# Side-chain recognition between a minibinder and an ABC transporter domain

The target is a bacterial ABC transporter domain-containing protein.

Target sequence: MIEVNDLHKSFGKVKVLNGIHLEYHPGKIYGLVGENGAGKTTLFNCIMGIYDYTGSITKSKTLKTGYLSASSFFYSQITGLEHLEFCMKAKGLPVNTPTIQHLNEIFQLPLDRYAAEYSTGMKKKLGFMALLLQDNDVFILDEPFNGVDLKGCILMKRLIRQLKAKEKTVIISSHLIASLREICDIIHYLNEGVIYKEYHEETTEEIEEDILCNTKS

Starting binder sequence: MKTADAVILANGVASEVTFPAKDEEDVKRRLEAPRGVLFRLDDQEIGVPAGPNGRPTAERIKLSENDSLFVVREADNPDEVLATVRVRLSDD

Structure prediction before any mutation:
Amino acid sequence: MIEVNDLHKSFGKVKVLNGIHLEYHPGKIYGLVGENGAGKTTLFNCIMGIYDYTGSITKSKTLKTGYLSASSFFYSQITGLEHLEFCMKAKGLPVNTPTIQHLNEIFQLPLDRYAAEYSTGMKKKLGFMALLLQDNDVFILDEPFNGVDLKGCILMKRLIRQLKAKEKTVIISSHLIASLREICDIIHYLNEGVIYKEYHEETTEEIEEDILCNTKS
Amino acid sequence: MKTADAVILANGVASEVTFPAKDEEDVKRRLEAPRGVLFRLDDQEIGVPAGPNGRPTAERIKLSENDSLFVVREADNPDEVLATVRVRLSDD
């Protein structure tokens, strides 16, 4: 469980998070929708402990959290395999080549090639594979489907549903409500640094209509 | 010697690591080494990715006593952030 209470974050005079209240529980897939610049990435960096903030974020010190960033900068001289090995070792896990090869039967990435040469979609798949190999309890996925081909999205969504079935927590950001509605149990709308709305059973169209009515200025 | 609890955001993935370090200057020195090595695990070096020139720079932003944010960049391409590393030091 991750609990966020009255979370504020500013960069100089620019207020980005203006009082966030959220709870993330095991066995659920959460969606976070908002415009670019609404604070989605800032919220995730606060949860990961990268940014300081005021308010509170409470989680067990034993809770393993993985974070797939929206923008994937890869330096030119790391192969896909080396990246996966680095990510496993960073979490104190032994590198297991058969396990990596078995997982790659799903995505069929060219692991012997430099990751910087991968397409945006291939970089997303590589990052997702890294999180699966890291033995995480919580998966924060910032724009994970952006640039991913149809088959890749189908496979990622299937695996995300399997994570939920294993009582993992999955948090997915997107600017595309339809993508979130398909797989998320709960969708949060982040606007102007606050969680404006929480949607449960609303259709994509109902959420879109509600957002348009609440954001007319 | 202190315990460093760090979060490394690099290559689109955040990793939590713990390692011994003398102080924040020791951490900065390791991040600016040619390969960006923070510690060794078994026979492998673990750290931040180095750019193609292998010469990163680490800007320290002190947040409080024993709590710093490091922004790691390529020396020859300072607009490119290789990693962001938040480090908290505590006594053994």

All structures and binding outcomes described here are computed predictions, not measurements.

## The target's aromatic residues and I50 loop

Trial 1 applies I46W + L82I to the starting binder, and predicted affinity rises. In a binder loop, I46 only grazes target F86 and K89, whereas the larger tryptophan rests against them. On binder strand 5, residue 82 moves its contact from target F73 to Y75. Either edit could be responsible, and both pass into the working design, the best variant so far and the basis of the next trial.

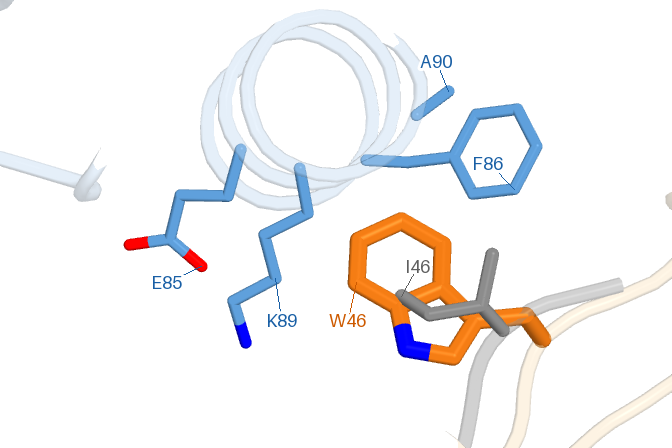
I46W beside target F86 and K89, with the old side chain in gray, the new one in orange and target residues in blue. In every panel, a dashed line is a polar contact in that particular model; only those that persist from model to model count as bonds in the text.

Trial 2 makes L9Q on binder strand 1, and the modelled interaction gets much stronger. Leucine lies against target I50 and Y67, while glutamine keeps only I50. Nearby, the binder's G12 backbone and S15 gain hydrogen bonds to target S72 and Q134 respectively, and binder V13 reaches target G127, although bonds to target K89 and G49 disappear. Glutamine may let this stretch of the binder sit better. The edit is kept.

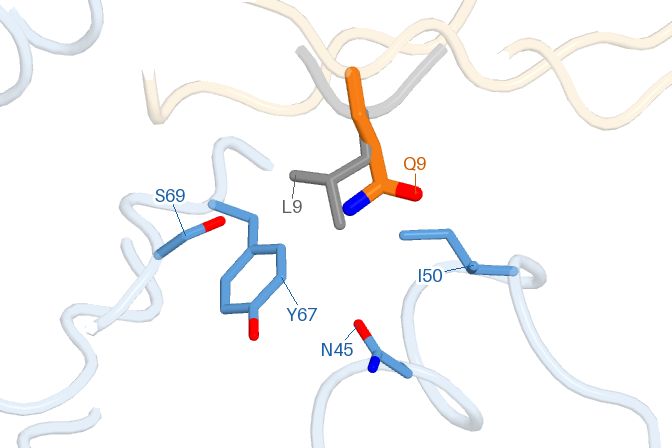
L9Q near target I50, Y67 and S69.

In trial 3, the reversion W46I makes predicted affinity fall sharply. The variant cannot be placed reliably on the target. Since W46 has no persistent target contact in the current working design, contacts do not explain the loss; perhaps the large ring supports the binder's own loop. Tryptophan stays.

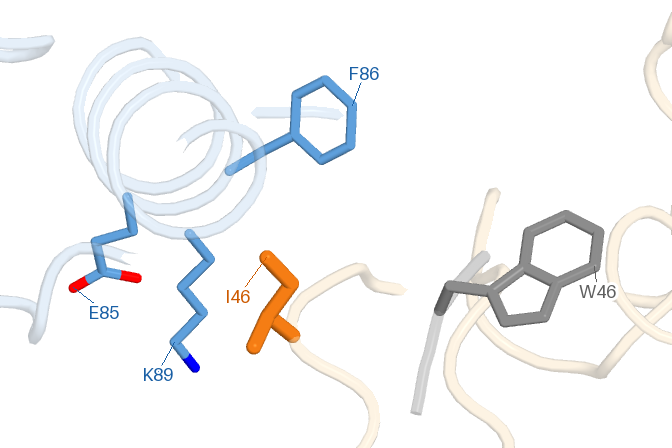
W46I laid onto the earlier design's pose, near target E85, F86 and K89.

Trial 4 combines F39Q + I82T, and the modelled interaction gets much weaker. Binder loop residue 39 loses its marginal contact with target K89, while threonine at 82 still meets target Y75. The backbone of binder N11 gains hydrogen bonds, but binder V13 leaves target C87. Both edits reduce nonpolar surface and might loosen packing, though their effects cannot be separated. Neither is kept.

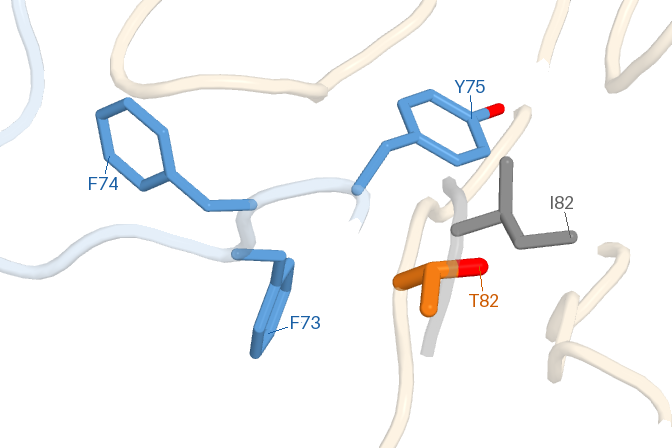
I82T beside target F73, F74 and Y75.

## The binder's first strands and neighbouring loops

With V13A + R86K in trial 5, predicted affinity falls steeply. In the working design, V13 on strand 2 nestles against target H83, C87 and G127, and R86 on strand 5 forms a salt bridge with target D52 and a hydrogen bond to the target I50 backbone. The variant has no dependable binding geometry. Alanine may underfill the site, or lysine may fail to reproduce arginine's bonding. Both edits are dropped.

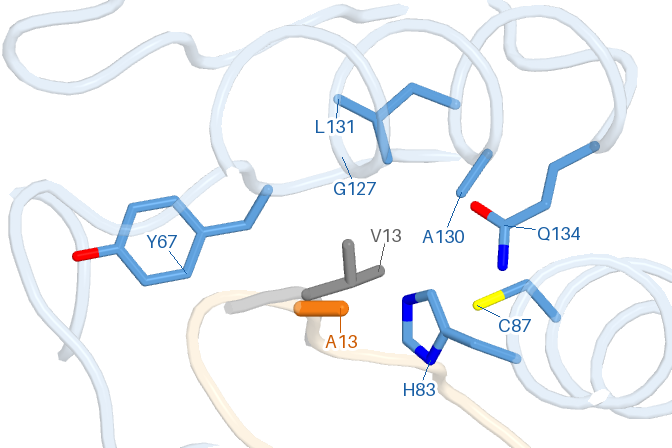
V13A laid onto the earlier design's pose, among target H83, C87, G127 and L131.

Trial 6 introduces E16Y on binder strand 2, and the modelled interaction weakens greatly. Glutamate lies against target M48 and forms a salt bridge with target K59; with tyrosine, the arrangement of the complex becomes uncertain. Lost charge and added bulk are both plausible causes. E16 remains.

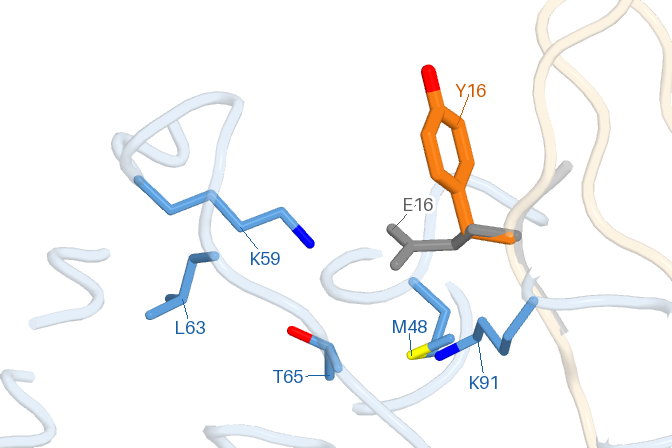
E16Y near target M48, K59 and T65.

Predicted affinity rises in trial 7, with A10V on binder strand 1. Alanine only brushes target F73 and H83, whereas valine reaches the ring of target F86, probably filling nonpolar space with its extra methyl groups. Binder V7 also gains target M48, and binder G51 and E74 add contacts with target Y75. V10 joins the working design.

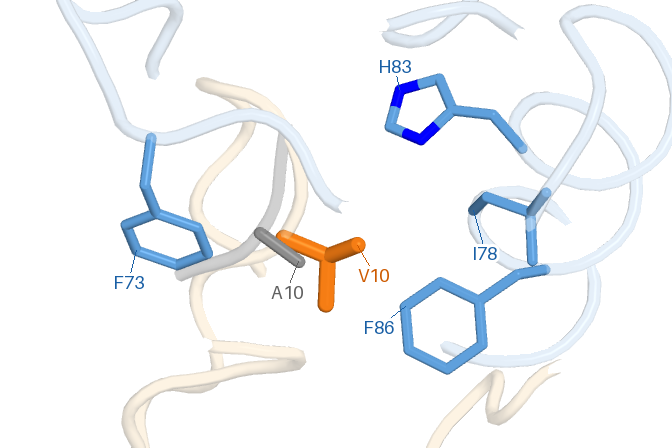
A10V among target F73, I78, H83 and F86.

Trial 8 places G47T in a binder loop, and the modelled interaction gets weaker. Glycine skims target F86, and threonine finds no lasting partner. Binder P49 loses target F86 and binder L38 loses target K89, which binder W46 now meets. A branched residue may disturb a loop shape that glycine permits. The edit is set aside.

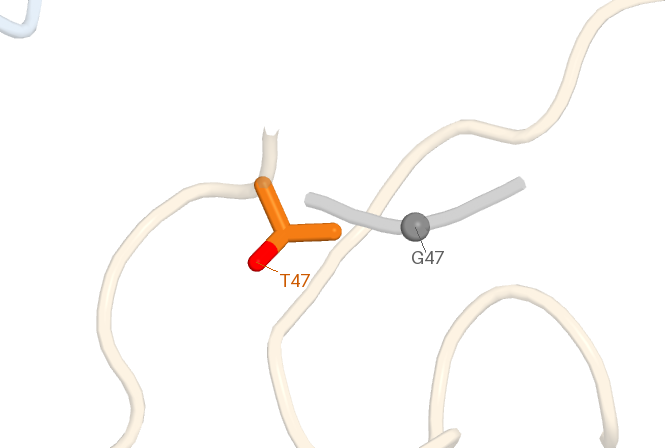
G47T with the old binder laid onto the new pose and no target residue close enough to be drawn.

Trial 9 pairs D5T + Q9L, and predicted affinity falls. Binder residue 5 makes no consistent target contact in either form. Leucine at 9 meets target F73 instead of I50, and binder E16 loses target M48 and its salt bridge to target K59. This agrees with the preference for glutamine in trial 2, although D5T may contribute. The working design is unchanged.

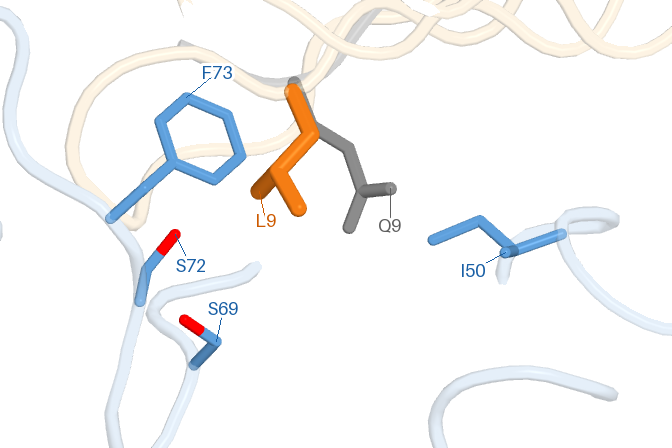
Q9L near target I50, S69, S72 and F73.

In trial 10, L38A + V81I leaves predicted affinity about the same. Both positions lie in binder loops. Alanine at 38 keeps target F86 but no longer reaches K89, and isoleucine at 81 rests on target F73 as valine does. These positions may tolerate size changes, or the effects may cancel. Neither edit is carried forward.

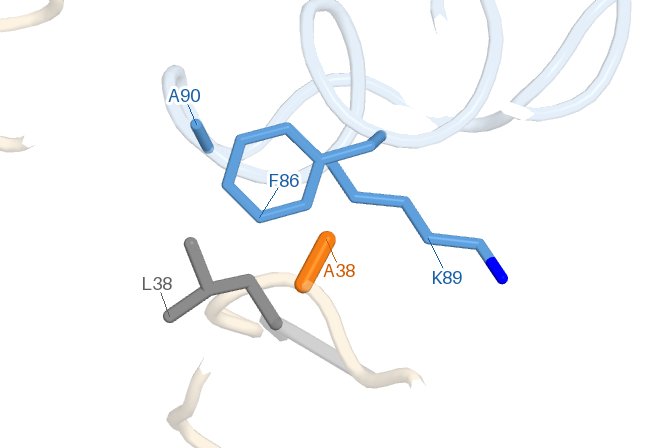
L38A beside target F86, K89 and A90.

## Polar contacts at target K59 and the Y75 loop

Trial 11 makes E16N + E74W, and the modelled interaction gets much weaker. The shorter, neutral asparagine keeps a hydrogen bond to the target T65 backbone and adds one to target K91, but gives up target M48 and the K59 salt bridge. On binder strand 4, tryptophan at 74 touches target Y75 without the hydrogen bond that glutamate makes. Either loss could matter, and both glutamates stay.

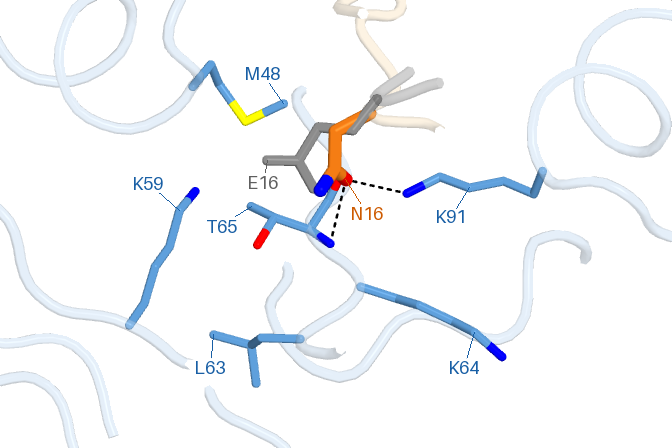
E16N among target M48, K59, T65 and K91.

Trial 12 brings N11Q + E16Q, and predicted affinity falls. In the loop between binder strands 1 and 2, the longer Q11 adds contact with target I78 but loses the hydrogen bond to the target Y75 backbone. Binder Q16 still reaches target M48 and K59, with a neutral hydrogen bond replacing the salt bridge. Length at 11, charge at 16, or both seem to count. Neither edit is retained.

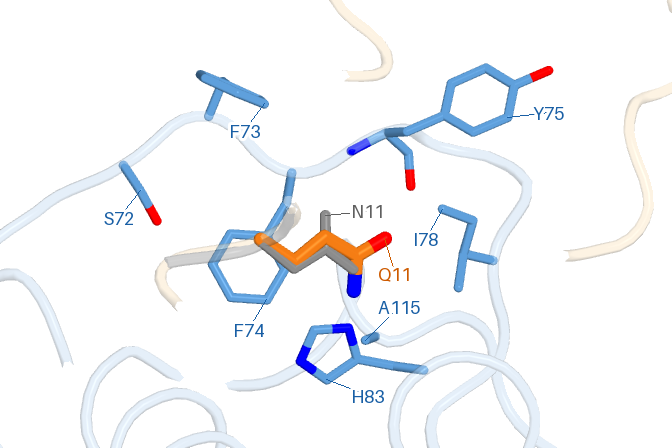
N11Q among target F74, Y75, I78 and H83.

With E80I in trial 13, the modelled interaction weakens. This binder loop glutamate hydrogen-bonds to the backbone and side chain of target S76. Isoleucine cannot do so and leans on target Y75 instead, apparently an inadequate exchange. E80 is kept.

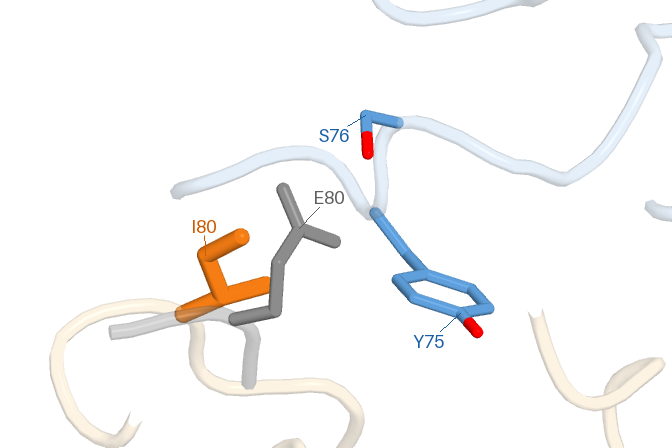
E80I beside target Y75 and S76.

Trial 14 makes N11F, and predicted affinity falls sharply. Phenylalanine keeps target F74 and H83 and adds packing against target Y75 and I78, but forfeits the hydrogen bond to the Y75 backbone. Next door, binder G12 loses its bond to target S72 and binder V13 leaves target H83. As with glutamine, the site appears to suit a larger residue less well than compact, hydrogen-bonding asparagine, which stays.

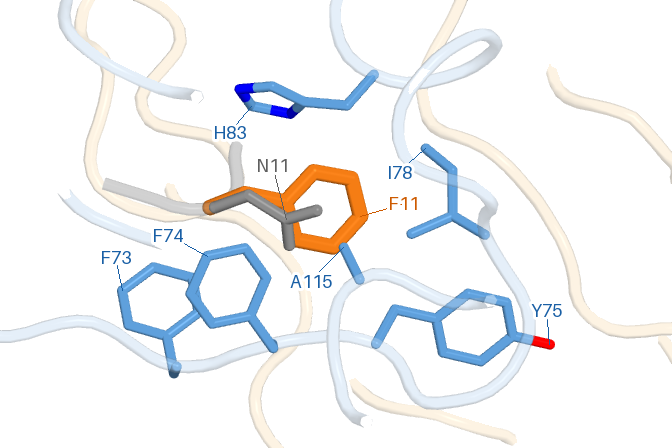
N11F among target F74, Y75, I78 and H83.

## The helical surface around target H83

Trial 15 combines V10Q + T84L, and the modelled interaction gets weaker. Glutamine trades valine's packing against target F86 for glancing contacts with that ring and its neighbours. On binder strand 5, leucine at 84 gains target F73, while elsewhere binder E16 loses its bond to target T65. An amide may fit the largely nonpolar surroundings of position 10 poorly, but neither edit is isolated. Both are dropped.

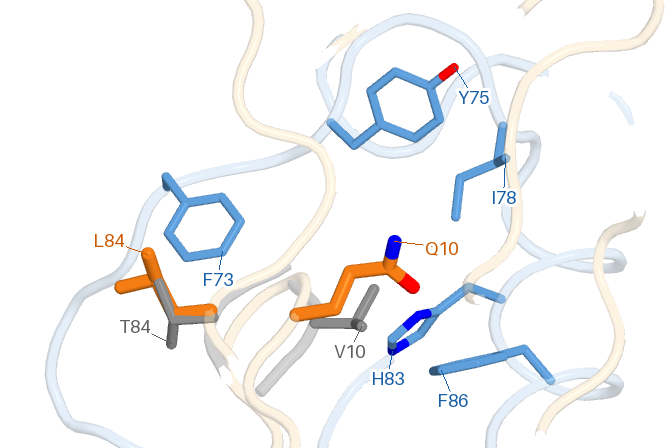
V10Q + T84L near target F73, Y75, H83 and F86.

In trial 16, V13E makes predicted affinity fall steeply. Valine fits against target H83, C87 and G127, whereas the glutamate variant yields no trustworthy complex. The likely cause is the cost of burying a longer, charged side chain in a snug site. V13 remains.

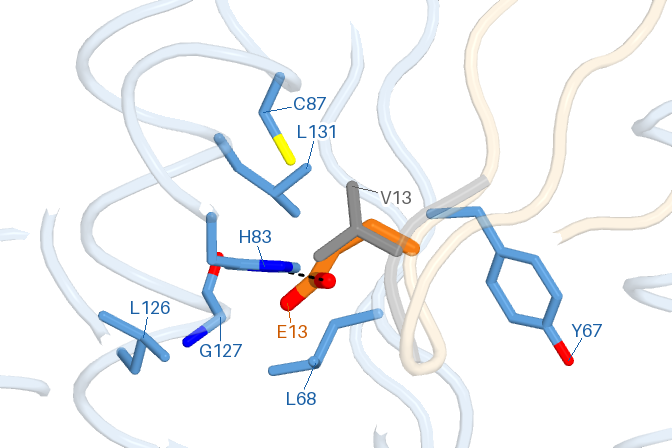
V13E among target H83, C87, G127 and L131.

## The assembled interface

The best design overall is that of trial 7. It carries L9Q + A10V + I46W + L82I, and its predicted affinity is much higher than the starting binder's.

Final binder sequence: MKTADAVIQVNGVASEVTFPAKDEEDVKRRLEAPRGVLFRLDDQEWGVPAGPNGRPTAERIKLSENDSLFVVREADNPDEVIATVRVRLSDD

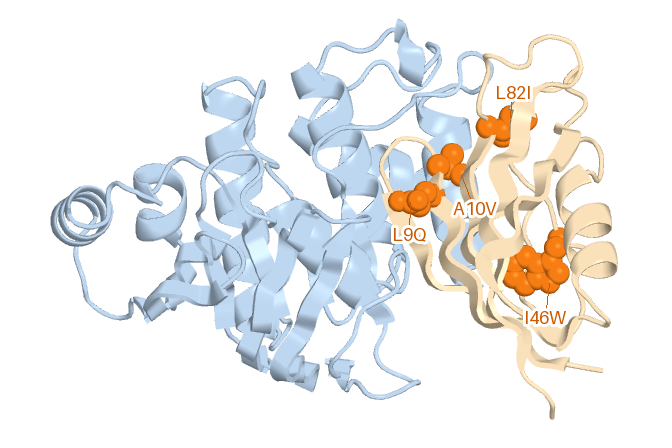
The whole final complex, with the target in pale blue, the binder in pale orange and side chains that differ from the start as orange spheres.

The predictions favor an interface centred on binder residues 9 to 16, with G12 and A14 pairing backbone to backbone with target S69 and Y67. Along this stretch they prefer glutamine over leucine at 9, compact nonpolar valines at 10 and 13 against the target's helices, asparagine at 11 to bond with the target Y75 backbone, and glutamate at 16 opposite target K59.

Around this centre, they favor binder W46 and G47, possibly for loop shape, and E80 for hydrogen bonding to target S76. Binder E74 and I82 against target Y75, and binder R86 against target D52, have support only from combined edits.

The changes to avoid, by these predictions, are a negative charge at binder position 13, loss of charge at 16, added bulk at 11 or 47, and trading the hydrogen bonds along the target's Y75 loop for more nonpolar contact.